# Nanobody substitutions against a putative restriction endonuclease domain-containing protein

Target, a bacterial putative restriction endonuclease domain-containing protein (possibly a single domain of it): MRPDWVCEVLSPSTARNHRVKKMRVYQRCGVPHYWIVDPEDQTLTVHRWTSEGYLLVLAAERGERVRAEPFGEVELEMDALFGDEAT

Starting nanobody, numbered sequentially along the chain: QVQLQESGGGLVQAGGSLRLSCAASGSISVILSTGWYRQAPGKQRELLASILIDDYTKYADSVKDRFTISRDNAKNTVYLQINSLKPEDTAVYYCNSLVILRDRSISNYWGQGTQVTVSS

This is the structural model for those sequences.
């Protein structure tokens, strides 16, 4: 069964090999939406499947409010994803 | 929609340990992240530890040797094991989760907090 959305959280020690292998699988399976979360850089990138490869449709960092597909009807506060250090 | 319920706080002697729990219930599709925070009287709330969807964990330097965050996906519960407690750890401890709801909206939720009091 193919999920319609996947989210990968990067690990510094395995990020390159893990990401390349998983991206190939997701592309082959046609997973429509693919998120990469980098907790070290505190960034989110959102990718949309196309037959020619994943298209980067959003890049966001801490401090931003964004609409990230497939959940674009509401705003995501990036501080909420990474932990609210300034309250 | 979603409720977070902390438990496991209380009065404990210095050097002791507690395991705090943050149980989530309601219209949850996915929990993207959960953080444990504390706030002592007169101080700003501080992030202690967080755990993300793939079990990536992060700790504040001040607590990384004594605190451990973990998750039981079957119970929708995140734990904070707090060891070698000192009077300075006295605070209200809160959890916060970023949640994707069943209707595909995304929201933050805070628990009500659980008091931890460490006596000398």
């Amino acid at each position: 069964m193919r999920p319609d959305w996947v989210c990968e959280v990067l690990s510094p020690s395995t990020a390159r090999n893990h990401r390349v292998k998983k991206m190939r699988v997701y592309q082959r399976c046609g997973v429509p939406h693919y998120w990469i979360v980098d907790p070290e850089d505190q960034t989110l990138t959102v990718h949309r499947w196309t037959s020619e490869g994943y298209l980067l449709v959003l890049a966001a960092e801490r401090g931003e409010r964004v609409r990230a597909e497939p959940f674009g009807e509401v705003e995501l506060e990036m501080d909420a994803l990474f932990g609210d250090e300034a309250t | 929609q979603v409720q977070l319920q902390e438990s496991g706080g209380g009065l404990v002697q210095a050097g002791g340990s507690l395991r705090l729990s943050c149980a989530a219930s309601g219209s949850i599709s996915v929990i993207l992240s959960t953080g444990w925070y504390r706030q002592a009287p007169g101080k700003q709330r501080e992030l202690l530890a967080s755990i993300l969807i793939d079990d990536y964990t992060k700790y504040a330097d001040s607590v990384k040797d004594r605190f451990t965050i973990s998750r039981d996906n079957a119970k929708n519960t995140v734990y904070l094991q707090i060891n070698s407690l000192k009077p300075e750890d006295t605070a209200v401890y809160y959890c916060n989760s970023l949640v994707i709801l069943r209707d595909r909206s995304i929201s933050n939720y805070w628990g009500q907090g659980t008091q931890v009091t460490v006596s000398s």

All structures and binding effects below are model predictions, and experiments might show otherwise.

## CDR2 and CDR3 side chains

The mutant L52->T + I100->L scores far below the starting design, which remains the template (the best design so far, on which each mutant is built). In the template, binder L52 rests against target V9, and binder I100 against target W5 and F71. The mutant cannot be placed reliably on the target. Threonine is shorter and more polar than leucine, and moving a branch point at position 100 may spoil the fit to the aromatic rings, but the two effects cannot be separated.

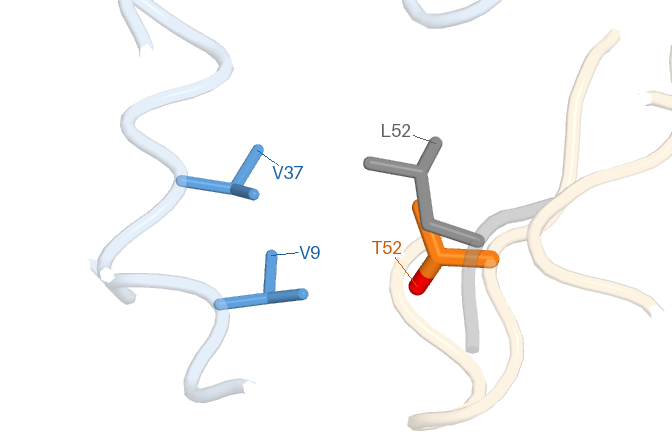
L52->T overlaid on the template's pose near target V9 and V37, with the old side chain in gray, the new one in orange and target residues in blue. In every panel, a dashed line is a polar contact in that particular model; only those that persist from model to model count as bonds in the text.

I53->N + L98->W is predicted to diminish binding sharply. Binder I53 in CDR2 lies against target W5, while binder L98 in CDR3 meets target L76, A80 and L81. With both replaced, no dependable binding mode emerges. Asparagine brings a polar amide to an aromatic surface and tryptophan may be too large for the aliphatic patch, so either could be responsible.

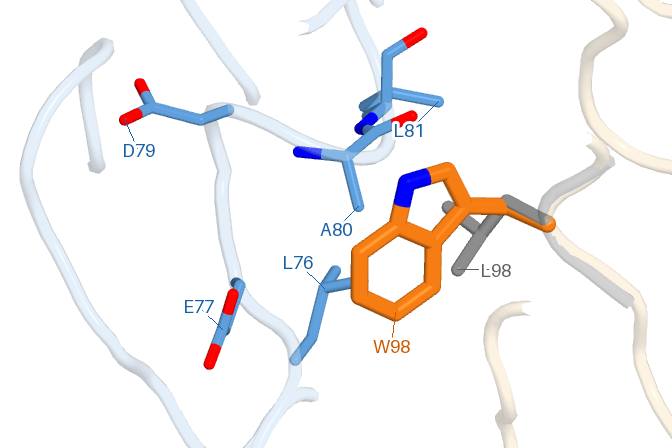
L98->W overlaid on the template's pose, with target L76, E77, D79, A80 and L81.

R102->I comes out ahead in the prediction and becomes the template. Neither arginine nor isoleucine at this CDR3 position touches the target consistently, and elsewhere binder L52 loses its contact with target V9. The contacts do not explain the gain, although an effect on loop conformation is possible.

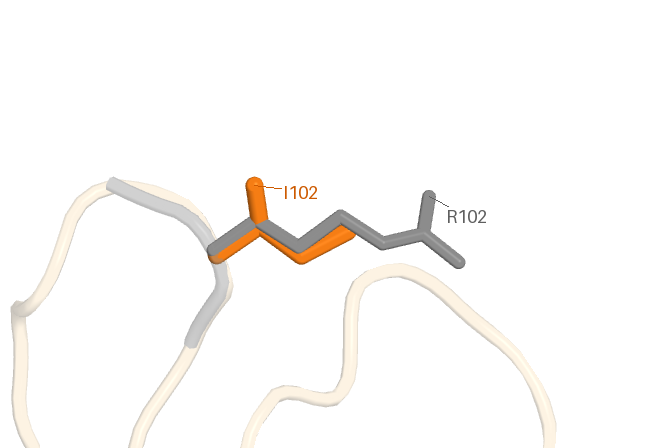
R102->I, with no target residue close enough to be drawn.

The calculation favors S50->N + S107->R, and both substitutions are carried forward. Neither serine has a persistent partner on the target. Binder N50 in CDR2 now hydrogen bonds to the backbone of target L81, binder R107 in CDR3 grazes target V74, and binder L52 settles against the same L81. The longer reach of asparagine offers a plausible explanation, but neither substitution is tested alone.

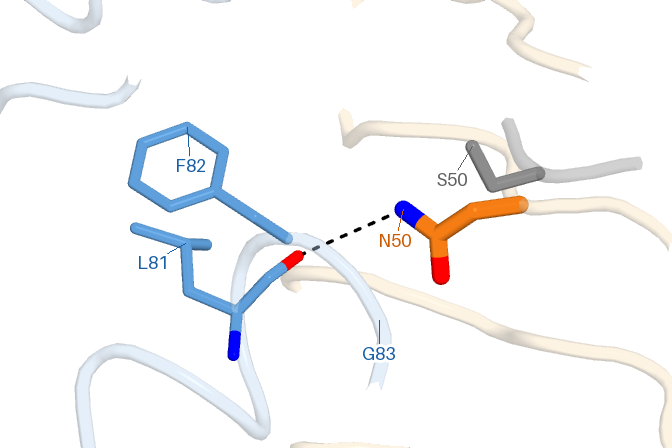
S50->N beside target L81, F82 and G83.

## The target helix at A80 and L81

L98->R scores far below the template. The leucine's contacts with target L76 and L81 disappear, while the arginine keeps A80 and forms a salt bridge with target D84. Nearby residues rearrange: binder L32 moves from target W5 to L81, and binder S33 loses its hydrogen bond and packing with L81. The framework adds a hydrogen bond from Y37 to target D84 and a contact from L47 to target A86. These gains apparently cannot make up for the loss of a well-fitted nonpolar side chain.

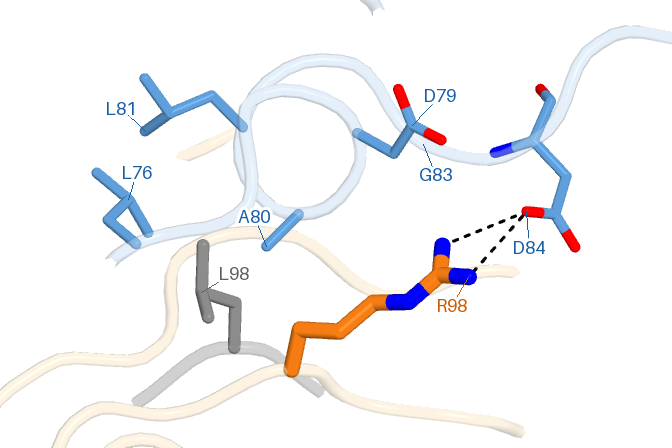
L98->R among target L76, D79, A80, L81, G83 and D84.

S33->I is strongly disfavored by the calculation. Binder S33 in CDR1 hydrogen bonds to the backbone of target A80 and L81 and sits close against L81, whereas the mutant yields no trustworthy complex. Isoleucine has no hydroxyl and needs more room, which probably prevents this close approach to the helix.

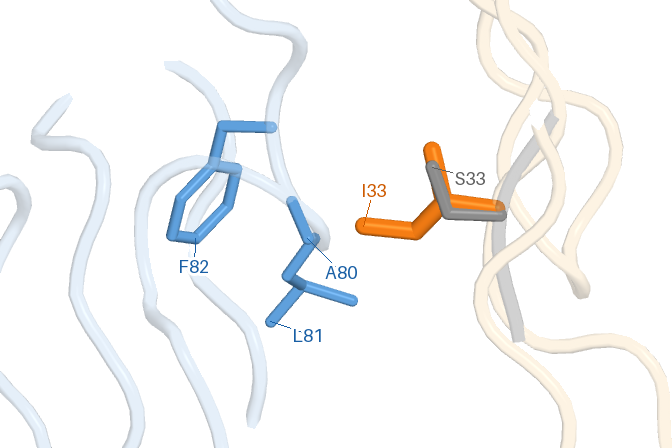
S33->I overlaid on the template's pose near target A80, L81 and F82.

## The CDR3 flank and CDR2 positions 50 and 52

With R104->I, the design comes out behind in the prediction. Binder R104 forms a salt bridge with target D4 and lies along target P70 and F71, but isoleucine only brushes F71. Arginine seems to do two jobs here, with its long aliphatic stem covering the rings and its charged tip reaching the aspartate. A short hydrophobic residue does neither well.

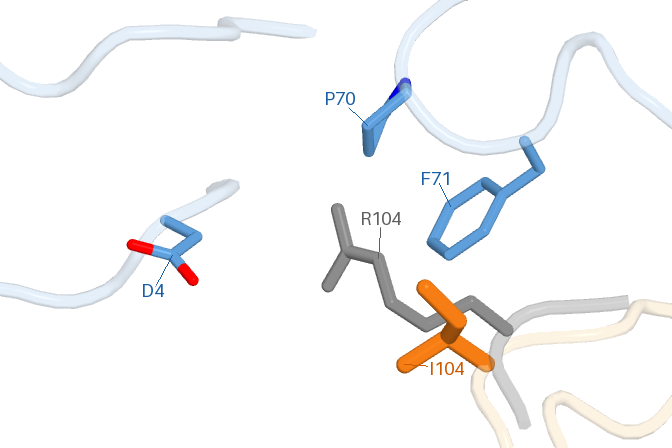
R104->I next to target D4, P70 and F71.

N50->R + L52->P is predicted to diminish binding greatly. Both original binder residues engage target L81, N50 through a backbone hydrogen bond and L52 through nonpolar contact, and the mutant finds no convincing placement. Arginine may be too long for the space, and proline may distort the CDR2 backbone. Their separate contributions are unknown.

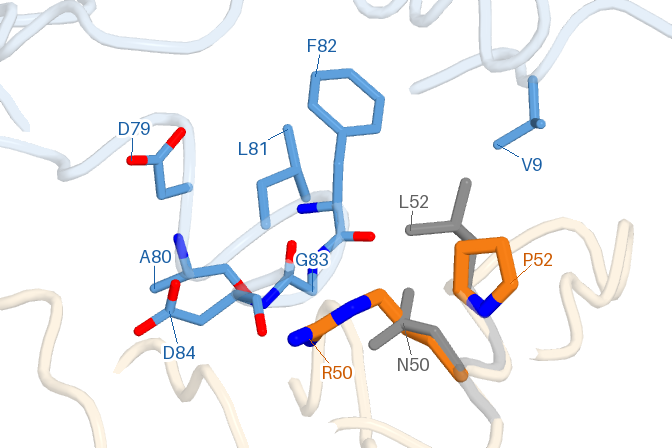
N50->R + L52->P overlaid on the template's pose, with target V9 and the stretch from D79 to D84.

N108->E scores about level with the template and is not retained. Binder N108 only skims target A80, and glutamate makes fuller contact with it. No salt bridge or hydrogen bond accompanies the new charge, so this CDR3 position may be too peripheral for the extra contact to matter.

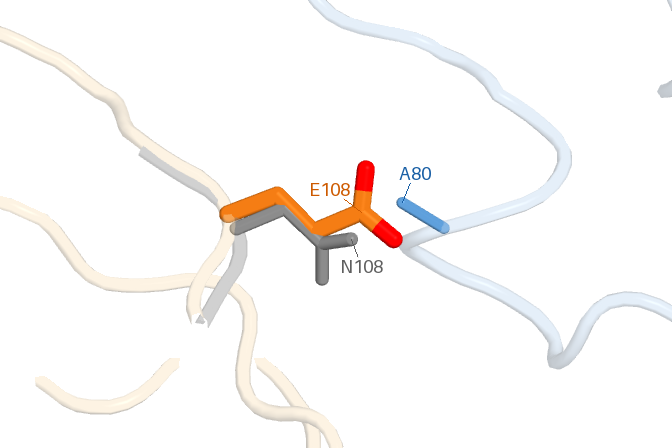
N108->E beside target A80.

L52->E falls far behind the template in the prediction. Binder L52 normally leans on target L81, and with glutamate the complex is no longer modelled with confidence. The likely cost is a carboxylate placed against a nonpolar surface. This single substitution shows that position 52 is sensitive in its own right, which is consistent with the paired mutants carrying threonine or proline there.

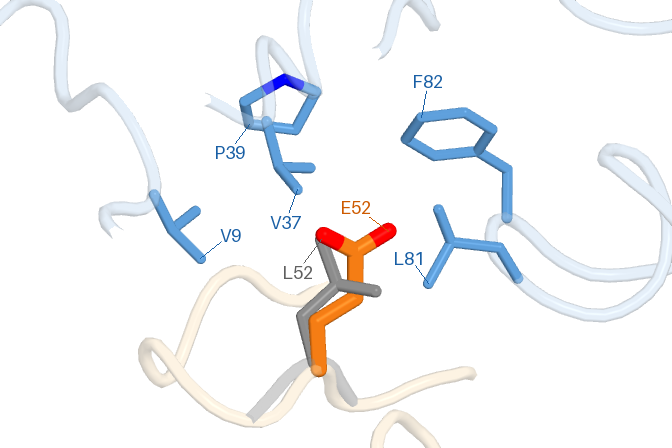
L52->E overlaid on the template's pose among target V9, V37, P39, L81 and F82.

## CDR3 and CDR1 along target V74 to L81

The calculation heavily disfavors L98->E + S105->R. In the template, binder L98 covers target L76, A80 and L81, while binder S105 has only a glancing contact with target V74. The mutant's position on the target is unresolved. Given the result for L98->R, a charge at position 98 is the likelier cause, and the pair says little about arginine at 105.

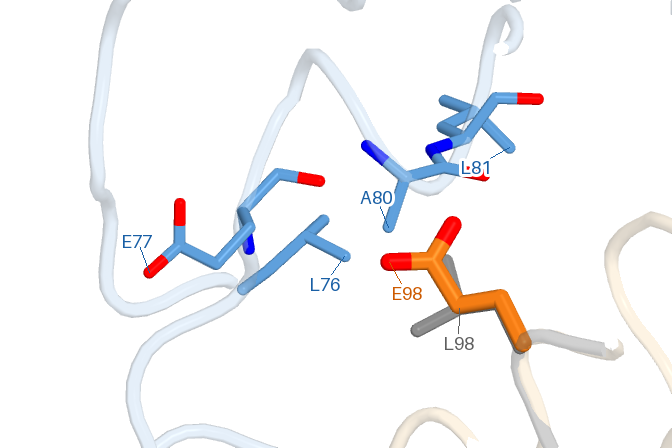
L98->E overlaid on the template's pose near target L76, E77, A80 and L81.

S33->P also scores far below the template. No reliable complex is obtained to replace the one in which binder S33 hydrogen bonds to the backbone of target A80 and L81. Proline lacks both the hydroxyl and the backbone NH, and it constrains the loop. Together with S33->I, this suggests that the site needs a small residue able to hydrogen bond.

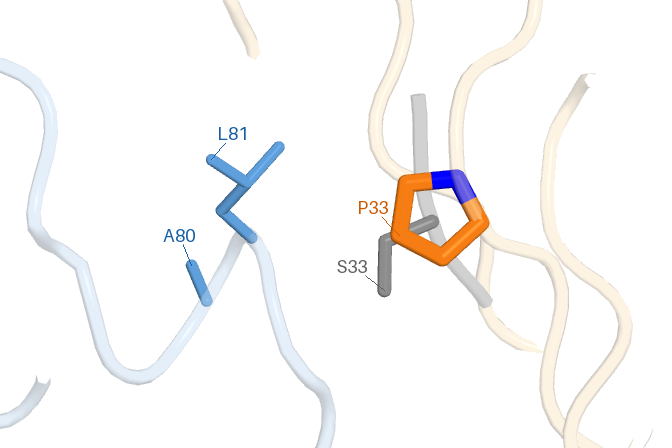
S33->P beside target A80 and L81.

## The CDR2 face

K58->D is predicted to diminish binding. Binder K58 lies near the like-charged target R62 in the starting design, but in the current template it forms a salt bridge with target E85. Aspartate makes no lasting contact with the target. Reversing the charge removes that pairing and presumably suits the acidic end of the target chain less well.

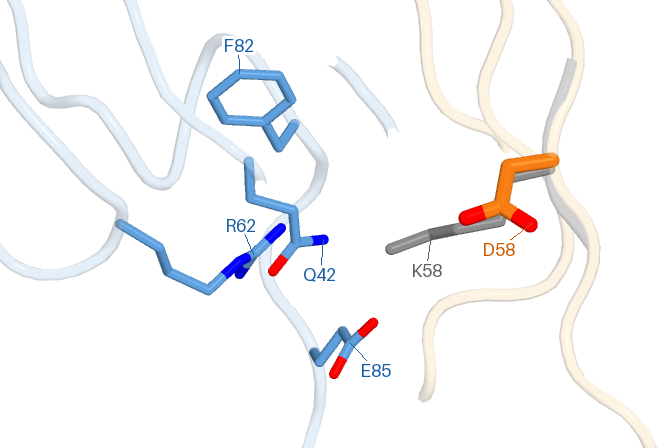
K58->D with target Q42, R62, F82 and E85.

For L52->F + I53->T, the prediction puts the mutant far behind the template. Binder L52 contacts target L81, and binder I53 lightly touches target W5, C7 and V9, but the mutant has no well-defined docking position. Phenylalanine preserves nonpolar character, so shape may matter at 52 as well as hydrophobicity. The smaller, more polar threonine at 53 could also account for the loss.

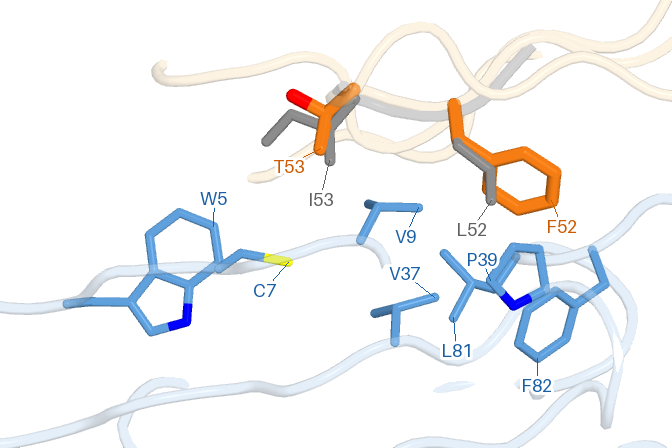
L52->F + I53->T overlaid on the template's pose, with target W5, C7, V9, V37, P39, L81 and F82.

N50->Y scores below the template. The tyrosine reaches target F82 but gives up the asparagine's hydrogen bond to the backbone of target L81, and binder S33 loses its bond to the backbone of target A80. The ring seems to disturb the polar contacts along the helix by more than its own packing repays. A compact polar residue appears to fit position 50 better than a bulky one.

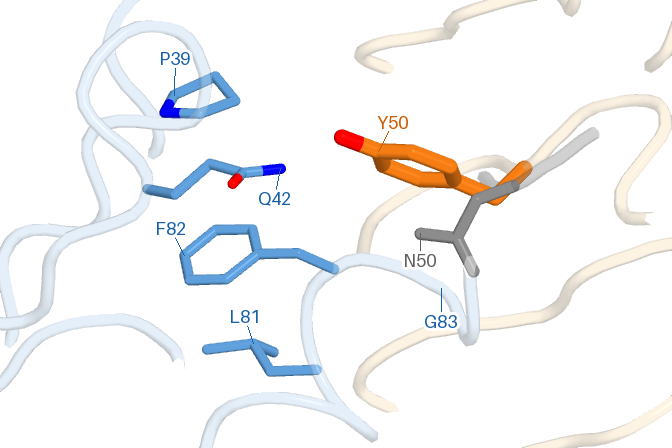
N50->Y near target P39, Q42, L81, F82 and G83.

## CDR3 and the neighboring loops

A large drop in binding is predicted for L98->D. The aspartate still touches target A80 and hydrogen bonds to the backbone of target L81, while binder I53 gains firmer contact with target W5. However, the leucine's packing against target L76 and L81 is gone. As with arginine, a new polar interaction seems a poor exchange for covering these leucines.

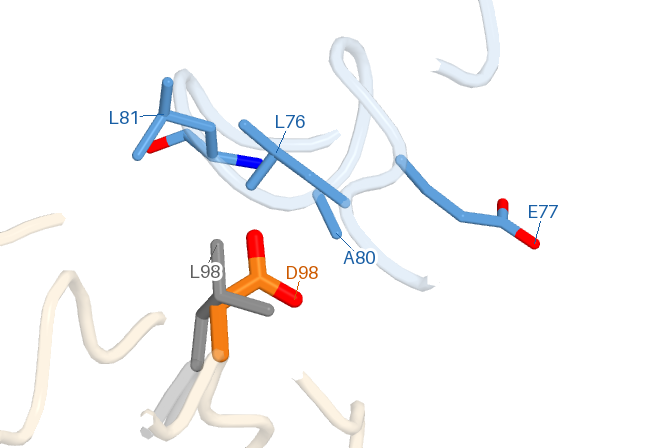
L98->D among target L76, E77, A80 and L81.

S105->K is predicted to boost binding and is adopted as the template. Where binder S105 only grazes target V74, lysine lies against it, probably using the methylene groups of its long side chain. A positive charge may also suit a valine flanked by target E73 and E75, although no salt bridge is seen.

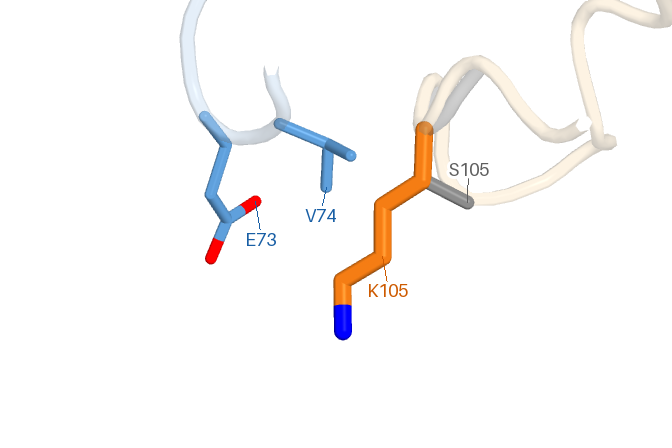
S105->K beside target E73 and V74.

L98->F + I100->L is disfavored by a wide margin in the calculation. Both new residues keep the original partners: target L76, A80 and L81 for binder F98, and target W5 and F71 for binder L100. Binder N50 and D54 gain hydrogen bonds to the backbone of target F82 and V9, respectively, and binder I106 reaches target L76. Meanwhile, binder L32 loses target W35 and binder K105 loses target V74. These shifts do not readily explain so large a drop. A poorer steric fit is possible, but it cannot be assigned to either substitution.

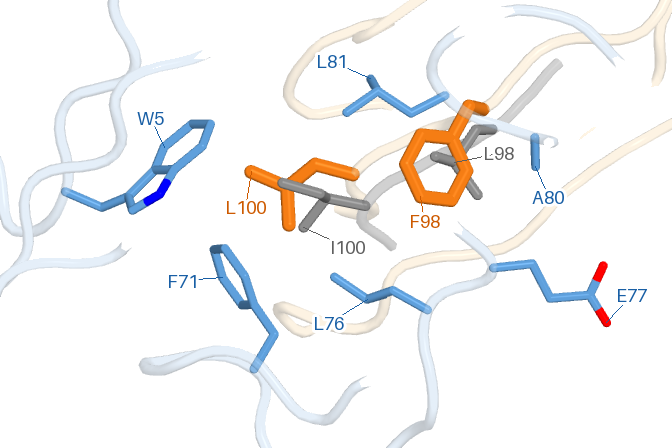
L98->F + I100->L with target W5, F71, L76, E77, A80 and L81.

The mutant L32->D + Y56->R scores far below the template. Binder L32 in CDR1 nestles against target W5 and W35, while binder Y56 in CDR2 covers target V9 and P39 and hydrogen bonds to target E40. No credible arrangement is found for the mutant. Aspartate is a poor match for the tryptophans, and arginine, though it could in principle pair with E40, lacks the tyrosine's ring. Either change could be the cause.

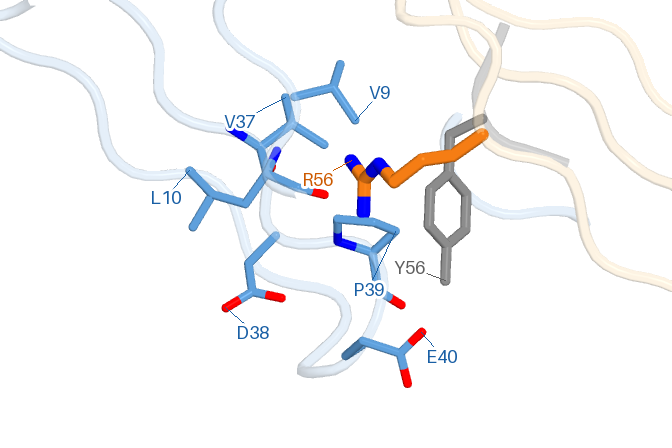
Y56->R overlaid on the template's pose near target V9, L10, V37, D38, P39 and E40.

## The complete interface

The best design carries S50->N + R102->I + S105->K + S107->R. It scores far above the starting design, and its interface is predicted with confidence.

Final nanobody: QVQLQESGGGLVQAGGSLRLSCAASGSISVILSTGWYRQAPGKQRELLANILIDDYTKYADSVKDRFTISRDNAKNTVYLQINSLKPEDTAVYYCNSLVILIDRKIRNYWGQGTQVTVSS

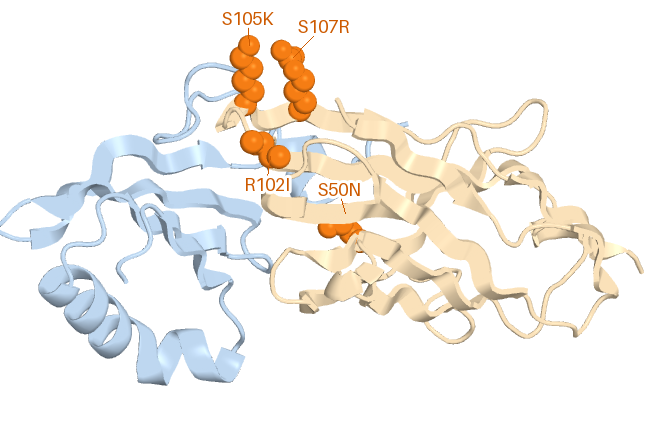
The final complex, with the target in pale blue, the binder in pale orange and the side chains that differ from the start as orange spheres.

## What the target wants from a binder

The predictions favor a combination of nonpolar packing and backbone hydrogen bonds around target L76, A80 and L81. Binder positions 98 and 52 do best with leucine, position 33 with a small hydroxyl-bearing serine, and position 50 with a compact polar residue such as asparagine. Single substitutions support each of these preferences.

A second nonpolar surface, formed by target W5, W35 and F71, is covered by the aliphatic binder residues L32, I100 and I106. Binder Y56 supplies a ring against target V9 and P39 and a hydrogen bond to E40, while framework Y37, Q44 and L47 meet the target's C-terminal tail. These roles are less firmly established, since the residues are changed only in pairs or not at all.

At the edges, the calculation favors long basic side chains: binder R104 for target D4, P70 and F71, and binder K105 for target V74. Lysine is also preferred to aspartate at binder 58, although its salt bridge with target E85 is not evident in the final model. Isoleucine at binder 102 is favored without a direct contact.

The predictions argue against a charge of either sign at binder 98, glutamate at 52, isoleucine or proline at 33, a bulky ring at 50 and a short hydrophobic residue at 104. Larger aromatics at 52 and 98 are also suspect, though they appear only in paired mutants. On this target, a new salt bridge or hydrogen bond is not predicted to compensate for disrupting the close fit around L81.